User: How does a nanobody grip a site made of hydrophobic side chains and exposed backbone, where it must cover greasy surface while still satisfying polar groups? The target is a Pseudomonas cyclophilin TM1367-like domain-containing protein, or possibly one domain of it.

Target: MLVHISINEVRLLGGASEFNAISRAIRKCQVGAVIRLPLEIQRCNYGAFEVRCTTGFAGVGVQGDTVFIAYPESLRRTLPPYFSMPLETQSGSQFFLSAWQMDDLRVLLGDSLTMVLDVGEQR

Starting nanobody: QVQLQESGGGLVQAGGSLRLSCAASGRTSSLEIMGWFRQAPGKEREFVATIRLSDGSAYYTDSVKGRFTISRDNAKNTVYLQMNSLKPDDTAVYYCAAADFVFFNYGREEQYGYWGQGTQVTVSS

This is the structural model for those sequences.
């Protein structure tokens, strides 16, 4: 799995199974839990993607070489559907997550950040 | 544990300049971002400027762009706010803030886990 970051965009490149794993991790995460998924650091400058369950704050950010989603436990059931997809989802499919389209995402993304789930070949 | 200490506040005439400093101490090697917020009497605290410690990228609220410059000295664990062309509306308590991570929405107070006690800046007309 890869991460590319630009001014108002965080792009995750991975297979459908990896995005479904993120969805499951969000649902299972309890306060203080951190679920870590490896990234291909030589291809994207980041070594891990983390799902962090918090007591009250939400956001997408970076800490060292780790990109993370932080969310309060109250969103544990709200966020997973945004990351789940059919296993047969075609390579090249892109899913745009933004507060403009999905008000539930405003707590995580704010008014300007877009997260893109970019479905690619698993290599 | 990180402790932040502001300095450089004071009284200045409109059109004048001040330079604020914020020195960080304690476990500073984990810090990713430092910045400034301000609170005028009777108003909510607002974002002013922030700087990423790794690469020096700076972000400003619109009302200070072109007048204020944030900078860093990583060797001293210190950030500076150079405030030029000061206006009475810039009168506030200025707070230094820091975090060991960066949200991609830089103006959010919730990002910053460490805060200084504040330094008063008063701009007379």
């Amino acid at each position: 799995m890869l991460v590319h970051i630009s001014i108002n965009e965080v792009r995750l490149l991975g297979g459908a199974s990896e995005f479904n794993a993120i969805s499951r991790a969000i649902r299972k995460c309890q306060v203080g839990a951190v679920i870590r998924l490896p990234l291909e650091i030589q291809r994207c400058n980041y070594g891990a993607f983390e799902v962090r369950c918090t007591t009250g704050f939400a956001g997408v950010g970076v800490q060292g070489d780790t990109v993370f989603i932080a969310y309060p436990e109250s969103l544990r059931r709200t966020l997973p559907p945004y990351f789940s997809m059919p296993l047969e989802t075609q390579s090249g499919s892109q899913f745009f997550l933004s507060a403009w389209q999905m008000d539930d995402l405003r707590v995580l993304l704010g008014d300007s950040l877009t997260m893109v789930l970019d479905v690619g070949e698993q290599r | 544990q990180v402790q932040l200490q502001e300095s450089g506040g004071g009284l200045v005439q409109a059109g004048g300049s001040l330079r604020l400093s914020c020195a960080a101490s304690g476990r500073t090697s984990s810090l990713e971002i430092m910045g400034w917020f301000r609170q005028a009497p009777g108003k909510e605290r607002e974002f002013v400027a922030t700087i990423r410690l790794s690469d020096g990228s700076a972000y400003y609220t619109d009302s200070v762009k072109g007048r204020f410059t944030i900078s860093r000295d990583n060797a001293k664990n210190t950030v500076y706010l150079q405030m030029n062309s000061l206006k009475p509306d810039d009168t506030a308590v200025y707070y230094c803030a820091a975090a060991d991570f960066v949200f991609f929405n830089y103006g959010r107070e919730e990002q910053y886990g460490y805060w200084g006690q504040g330094t008063q800046v008063t701009v007379s007309s």

Expert: The starting design relies mainly on CDR3, whose V102 and F104 pair their backbones with target V62 and V60 along a strand. Numbering runs sequentially along each chain and follows no antibody scheme. Every structure and outcome here is computed, and none comes from a binding measurement. Each design builds on the best so far, called the template.

User: Binder F101 rests against target Q63 and F68. What does F101M do?

Expert: Affinity is expected to stay about the same, so the template keeps F101. The variant has no reliable predicted pose, which leaves it unclear whether methionine replaces the ring's contacts.

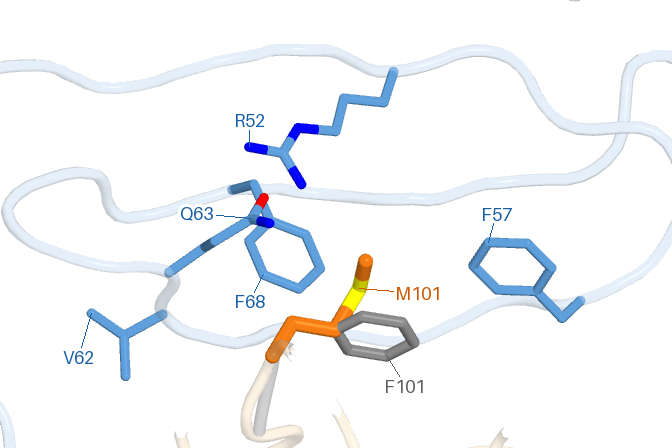
F101M near target F57, Q63 and F68, with the old side chain gray, the new one orange and target residues blue. Each close-up shows one of several predicted models, with close polar atoms joined by dashes; a bond that most other predictions lack is treated as absent in the text.

User: Binder F103 lies on target F57, A58, G59 and F68. What about F103P?

Expert: This swap is expected to enhance affinity, and it enters the template. Proline only grazes target V60 and G61, but the pose shifts: binder F104 gains target V67, binder N105 meets target L113, and binder R108 reaches target G110. Proline restricts the backbone, so it may help by shaping the loop for its neighbors.

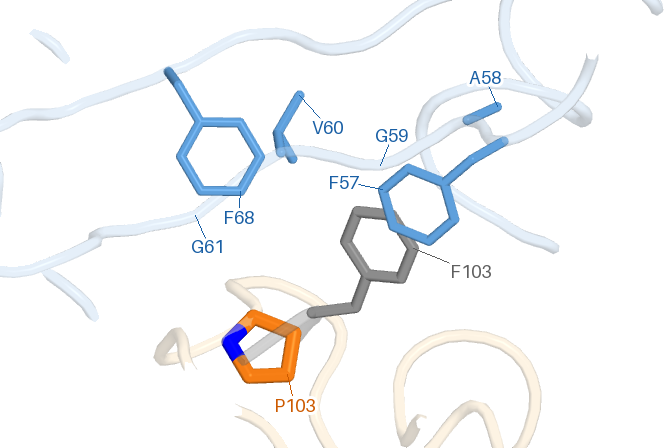
F103P beside target F57, A58, G59, V60, G61 and F68.

User: Binder V102 pairs with target V62, N105 hydrogen-bonds to the target's L109 backbone and touches its L113, and R108 bonds to its V107 backbone and touches its G110. How does V102F/N105V/R108F fare?

Expert: It is expected to reduce affinity greatly, and the template stands. No dependable pose emerges. Losing side chains that donate hydrogen bonds is a plausible cause, but no single swap can be blamed.

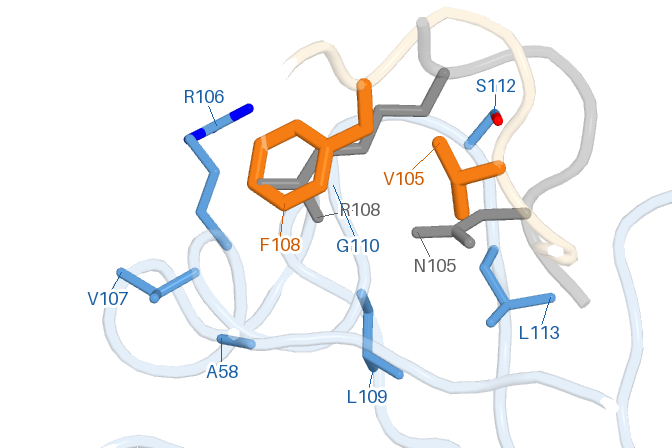
R108F and N105V near target V107, L109, G110 and L113.

User: Binder R52, in CDR2, brushes target Y46 and V62. What if it changes along with those backbone-bonding residues, in R52M/N105W/R108V?

Expert: This design too is expected to reduce affinity sharply and is set aside. Its placement is uncertain, so its contacts are unknown. Hydrophobic replacements may again leave target backbone groups without partners.

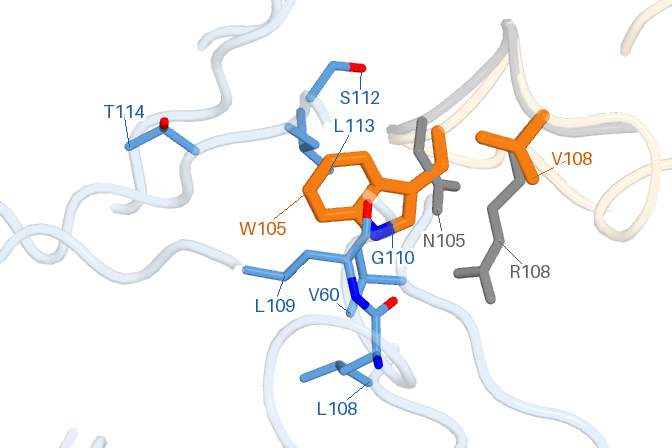
N105W and R108V, with the variant laid onto the template's pose, near target L108, L109, G110 and L113.

User: Binder A99 has no steady contact, F104 sits among target V3, I5, V10, V60, G61, V62, V67 and L113, and N105 still meets target L109 and L113. What comes of A99G/F104L/N105P?

Expert: Together they are expected to enhance affinity, and all three carry forward. L104 keeps the backbone bond and the hydrophobic patch, apart from target V3 and V67. P105 gives up the hydrogen bond but stays on target L113, and G99 makes no steady contact. Binder R52 now bonds to the backbone of target G64, while R108 trades target G110 for a bond to the target's L108 backbone. The loop may seat better, though this design cannot divide the credit.

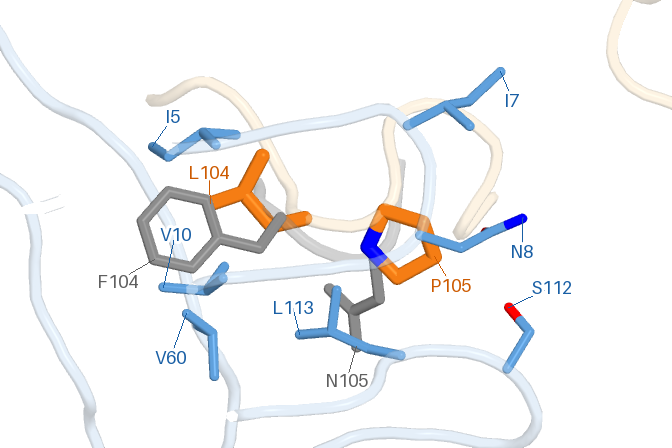
F104L and N105P among target I5, V10, V60 and L113.

User: Binder Q111 leans on target F57 and hydrogen-bonds to the backbone of target A58. What happens with Q111V?

Expert: Valine is expected to reduce affinity greatly, so Q111 stays. The F57 contact survives, but the A58 bond passes to binder R108, and binder L104 loses target G61. These modest changes hardly explain so large an effect. Valine branches right beside the backbone, which may strain the loop.

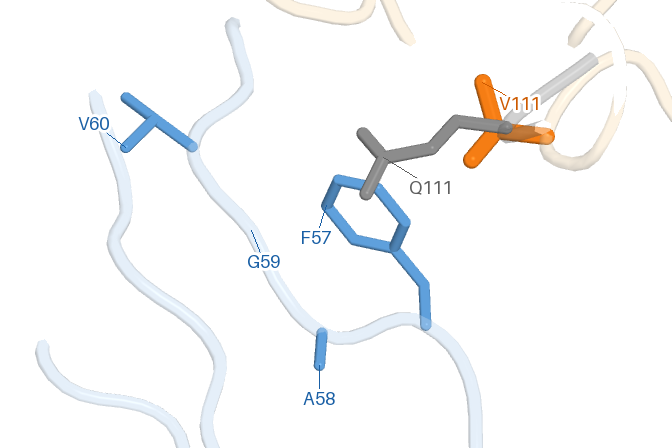
Q111V beside target F57, A58, G59 and V60.

User: Binder D100 hydrogen-bonds through its backbone to target Q63. Does D100G matter?

Expert: Predicted affinity is essentially unchanged, and the template keeps D100. Glycine makes the same bond, which suggests that the acidic side chain adds little.

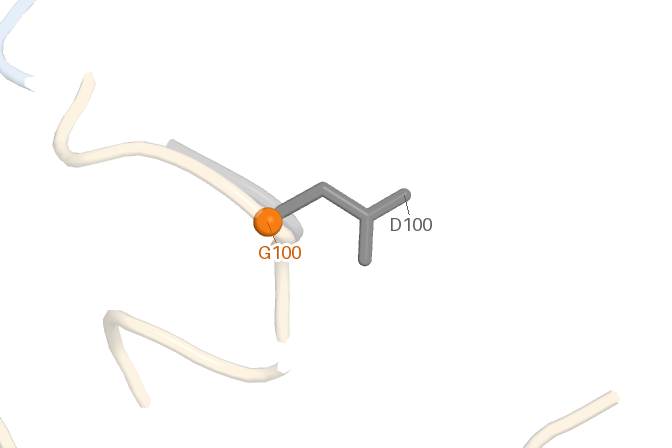
D100G, with no target residue close enough to be drawn.

User: Binder R52 bonds to target G64, Y106 touches target I7, and Q111 meets target F57 and A58. What about R52S/Y106R/Q111I?

Expert: The combination is expected to reduce affinity and is dropped. Neither S52 nor R106 holds a steady contact, and I111 keeps only F57. New contacts from binder Y59, F101 and R108 to target I7, G61 and G110, respectively, apparently fail to compensate. The lost hydrogen bonds may matter, as may isoleucine's valine-like branching.

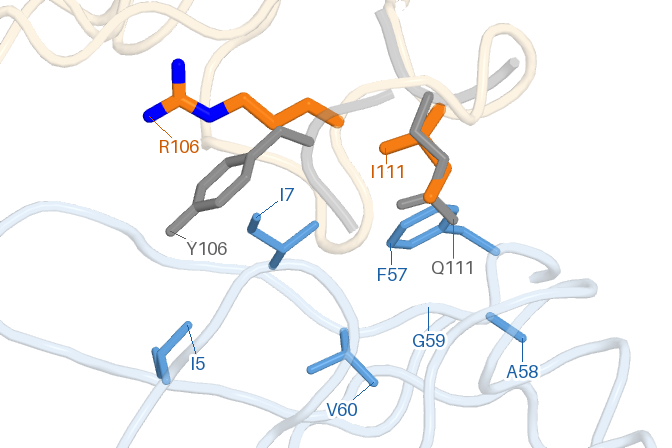
Q111I and Y106R near target I7, F57 and A58.

User: Binder L104 nestles among target I5, V10, V60, G61, V62 and L113. What does going back with L104F do?

Expert: Restoring the ring is expected to reduce affinity, so leucine remains. Phenylalanine keeps the backbone bond but misses target V10, and binder P105 comes off target L113. This isolates a preference for leucine in the present loop, perhaps because a ring leaves its neighbor less room.

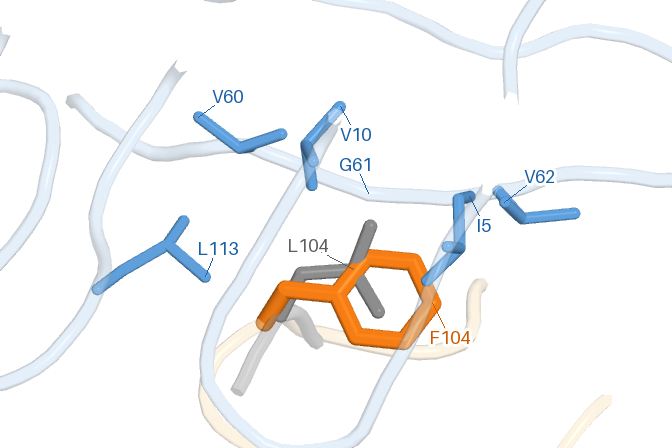
L104F among target I5, V10, V60, V62 and L113.

User: Binder Q111 still touches target F57 and bonds to target A58. What does Q111G give?

Expert: It is expected to enhance affinity, and G111 joins the template. Glycine scarcely reaches F57, but binder E110 now lies against that ring and binder R108 takes over the A58 bond, while L104 loses target G61. Valine produces the same handover with the opposite outcome, so that bond alone is no explanation. Glycine may let the backbone settle in a way valine resists.

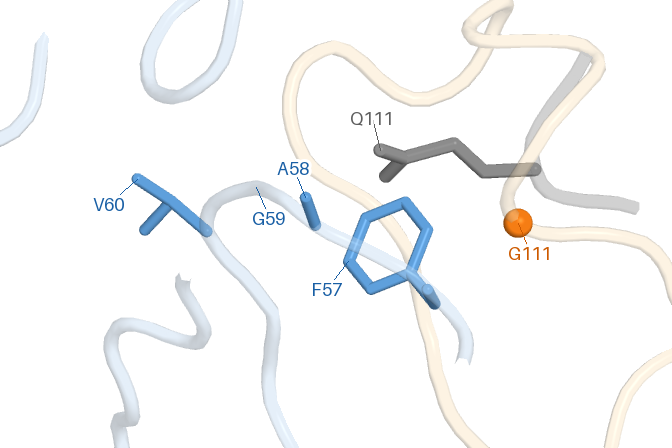
Q111G beside target F57, A58, G59 and V60.

User: With binder G111 just skimming target F57, what follows from G111L?

Expert: No real change in affinity is expected, and glycine stays. Leucine covers F57 and binder L104 regains target G61, while binder E110 leaves F57, possibly an even trade. Since leucine fits, the trouble with valine seems to be where it branches more than its size.

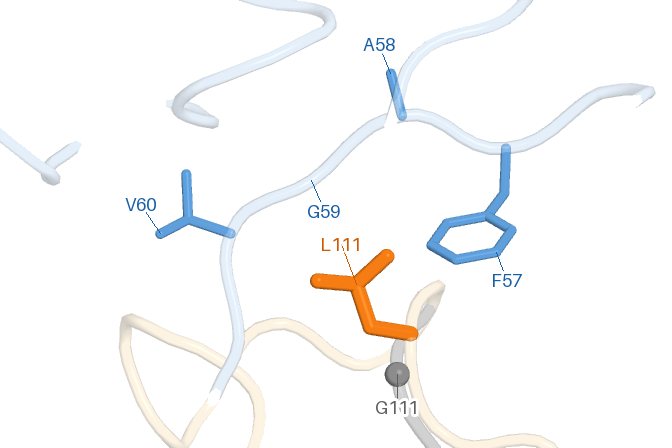
G111L beside target F57, A58, G59 and V60.

User: Binder P103 makes only glancing contact with target F57, V60 and G61. How about P103L?

Expert: Leucine here is expected to reduce affinity, so proline is retained. The new side chain rests on target F57 and G59, but binder R52 loses its bond to target G64, and L104 loses its packing against target V60. Proline outranks both phenylalanine and leucine, suggesting that loop shape matters more here than direct contact.

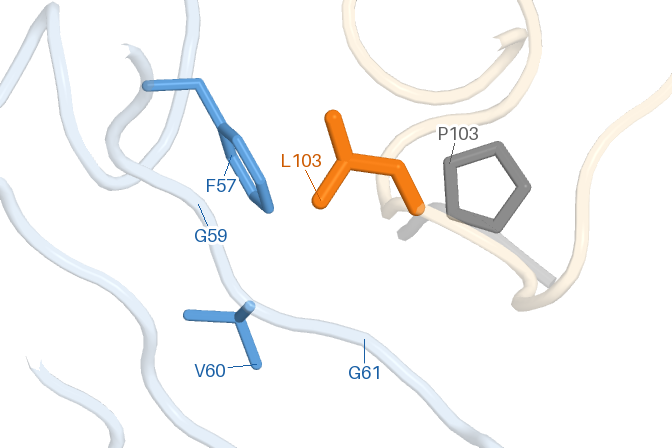
P103L near target F57, G59, V60 and G61.

User: Binder L104 now contacts target I5, V60, V62 and L113. What is the effect of L104V?

Expert: Affinity is expected to hold roughly level, and the template keeps leucine. Valine preserves the backbone bond and exchanges target V62 for G61. The patch seems to accept either compact aliphatic side chain.

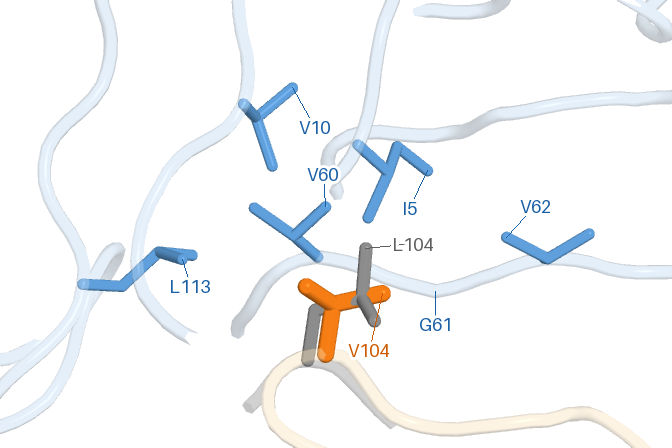
L104V among target I5, V60, G61, V62 and L113.

User: Binder R108 hydrogen-bonds to the backbones of target A58, V107 and L108. What does R108Q do?

Expert: The swap is expected to reduce affinity and is not kept. Glutamine lies on target F57 without those bonds, while binder P105 and E110 lose target L113 and F57, respectively. Arginine's long reach and multiple donors probably bridge backbone carbonyls that glutamine cannot span.

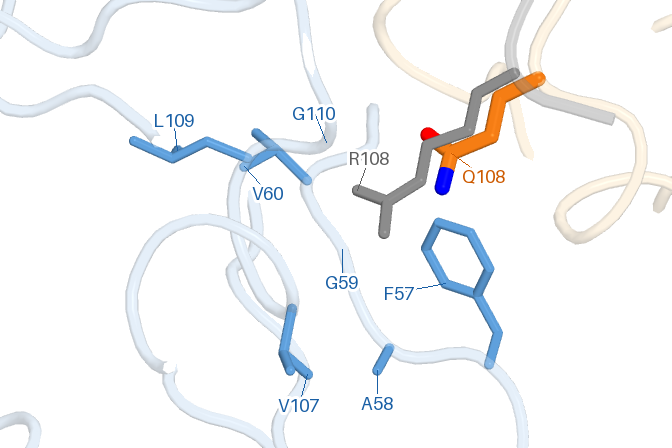
R108Q near target F57, A58, V107 and L109.

User: Binder E32, in CDR1, touches target Q63 and, like binder R52, bonds to the target's G64 backbone, while L104 occupies the hydrophobic patch. What about E32L/R52I/L104W?

Expert: This design is expected to reduce affinity by a wide margin, leaving the template unchanged. L32 still touches Q63, but both G64 bonds vanish. Tryptophan keeps the V60 pairing yet leaves target V62 for S6 and I7, bonding to the S6 backbone. Binder P103 gains target F57, but P105 loses target L113 and R108 loses target V107 and L108. The large ring may displace the loop, though its effect cannot be separated from the other swaps.

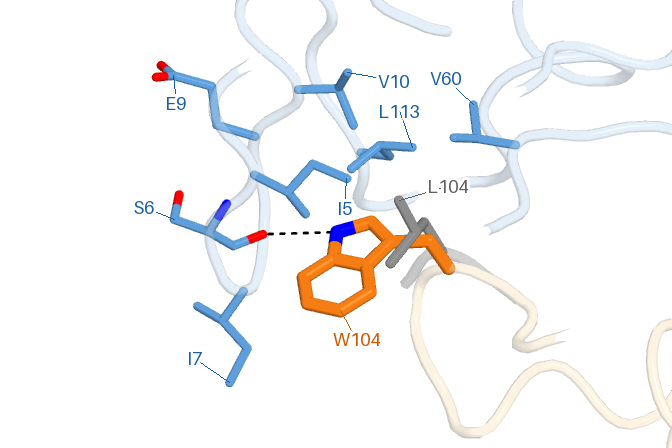
L104W among target I5, S6, I7, V60 and L113.

User: Given binder R108's bonds to target A58, V107 and L108, how does R108G compare?

Expert: Glycine is expected to reduce affinity, so arginine stays. G108 has no lasting contact, and binder E110 slips off target F57. As with glutamine, the likely cost is the missing bridge between stretches of target backbone.

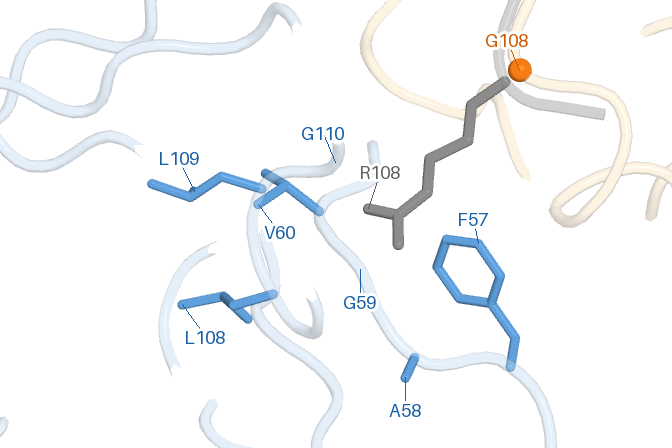
R108G near target F57, A58, L108 and L109.

User: Binder R52 bonds to target G64, V102 pairs with target V62, and P105 sits on target L113. What results from R52F/V102R/P105V?

Expert: These swaps are expected to reduce affinity steeply, and none is adopted. Without a trustworthy pose, contacts cannot explain the result. Losing proline's constraint or the G64 bond could contribute.

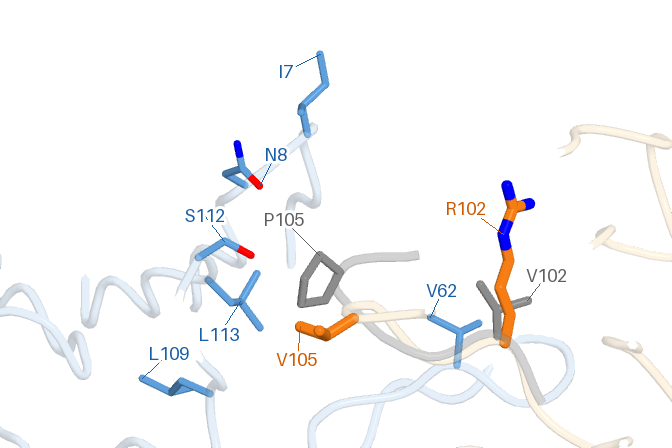
P105V and V102R near target I7, V62 and L113.

User: Which design comes out best overall?

Expert: It is the one carrying A99G/F103P/F104L/N105P/Q111G. These swaps are expected to enhance affinity greatly over the start, and the interface is predicted with confidence.

Final nanobody: QVQLQESGGGLVQAGGSLRLSCAASGRTSSLEIMGWFRQAPGKEREFVATIRLSDGSAYYTDSVKGRFTISRDNAKNTVYLQMNSLKPDDTAVYYCAAGDFVPLPYGREEGYGYWGQGTQVTVSS

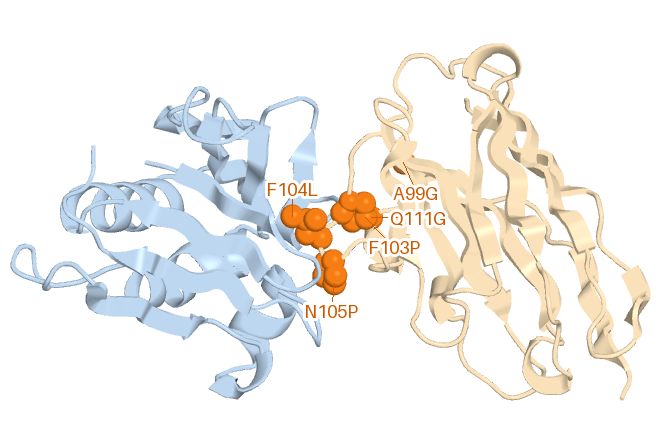
The whole final complex, with the target pale blue, the binder pale orange and side chains that differ from the start as orange spheres.

User: What does this target want from a binder?

Expert: The predictions favor a CDR3 that pairs its backbone at 102 and 104 with target V62 and V60, and places leucine or valine at 104 against target I5, V60 and L113. They favor proline at binder 103, probably for shape, and arginine at 108 to reach the backbones of target A58, V107 and L108. Glycine or leucine suits binder 111, beside target F57.

The best model also has binder P105 on target L113 and binder E32 and R52 bonded to target G64, though none of these is tested alone. The side chain at binder 100 appears dispensable.

The predictions disfavor aromatic bulk at binder 104, large hydrophobic side chains at 103, shorter replacements for arginine at 108, and valine, possibly also isoleucine, at 111. They also argue against exchanging several hydrogen-bonding side chains for hydrophobic ones at once.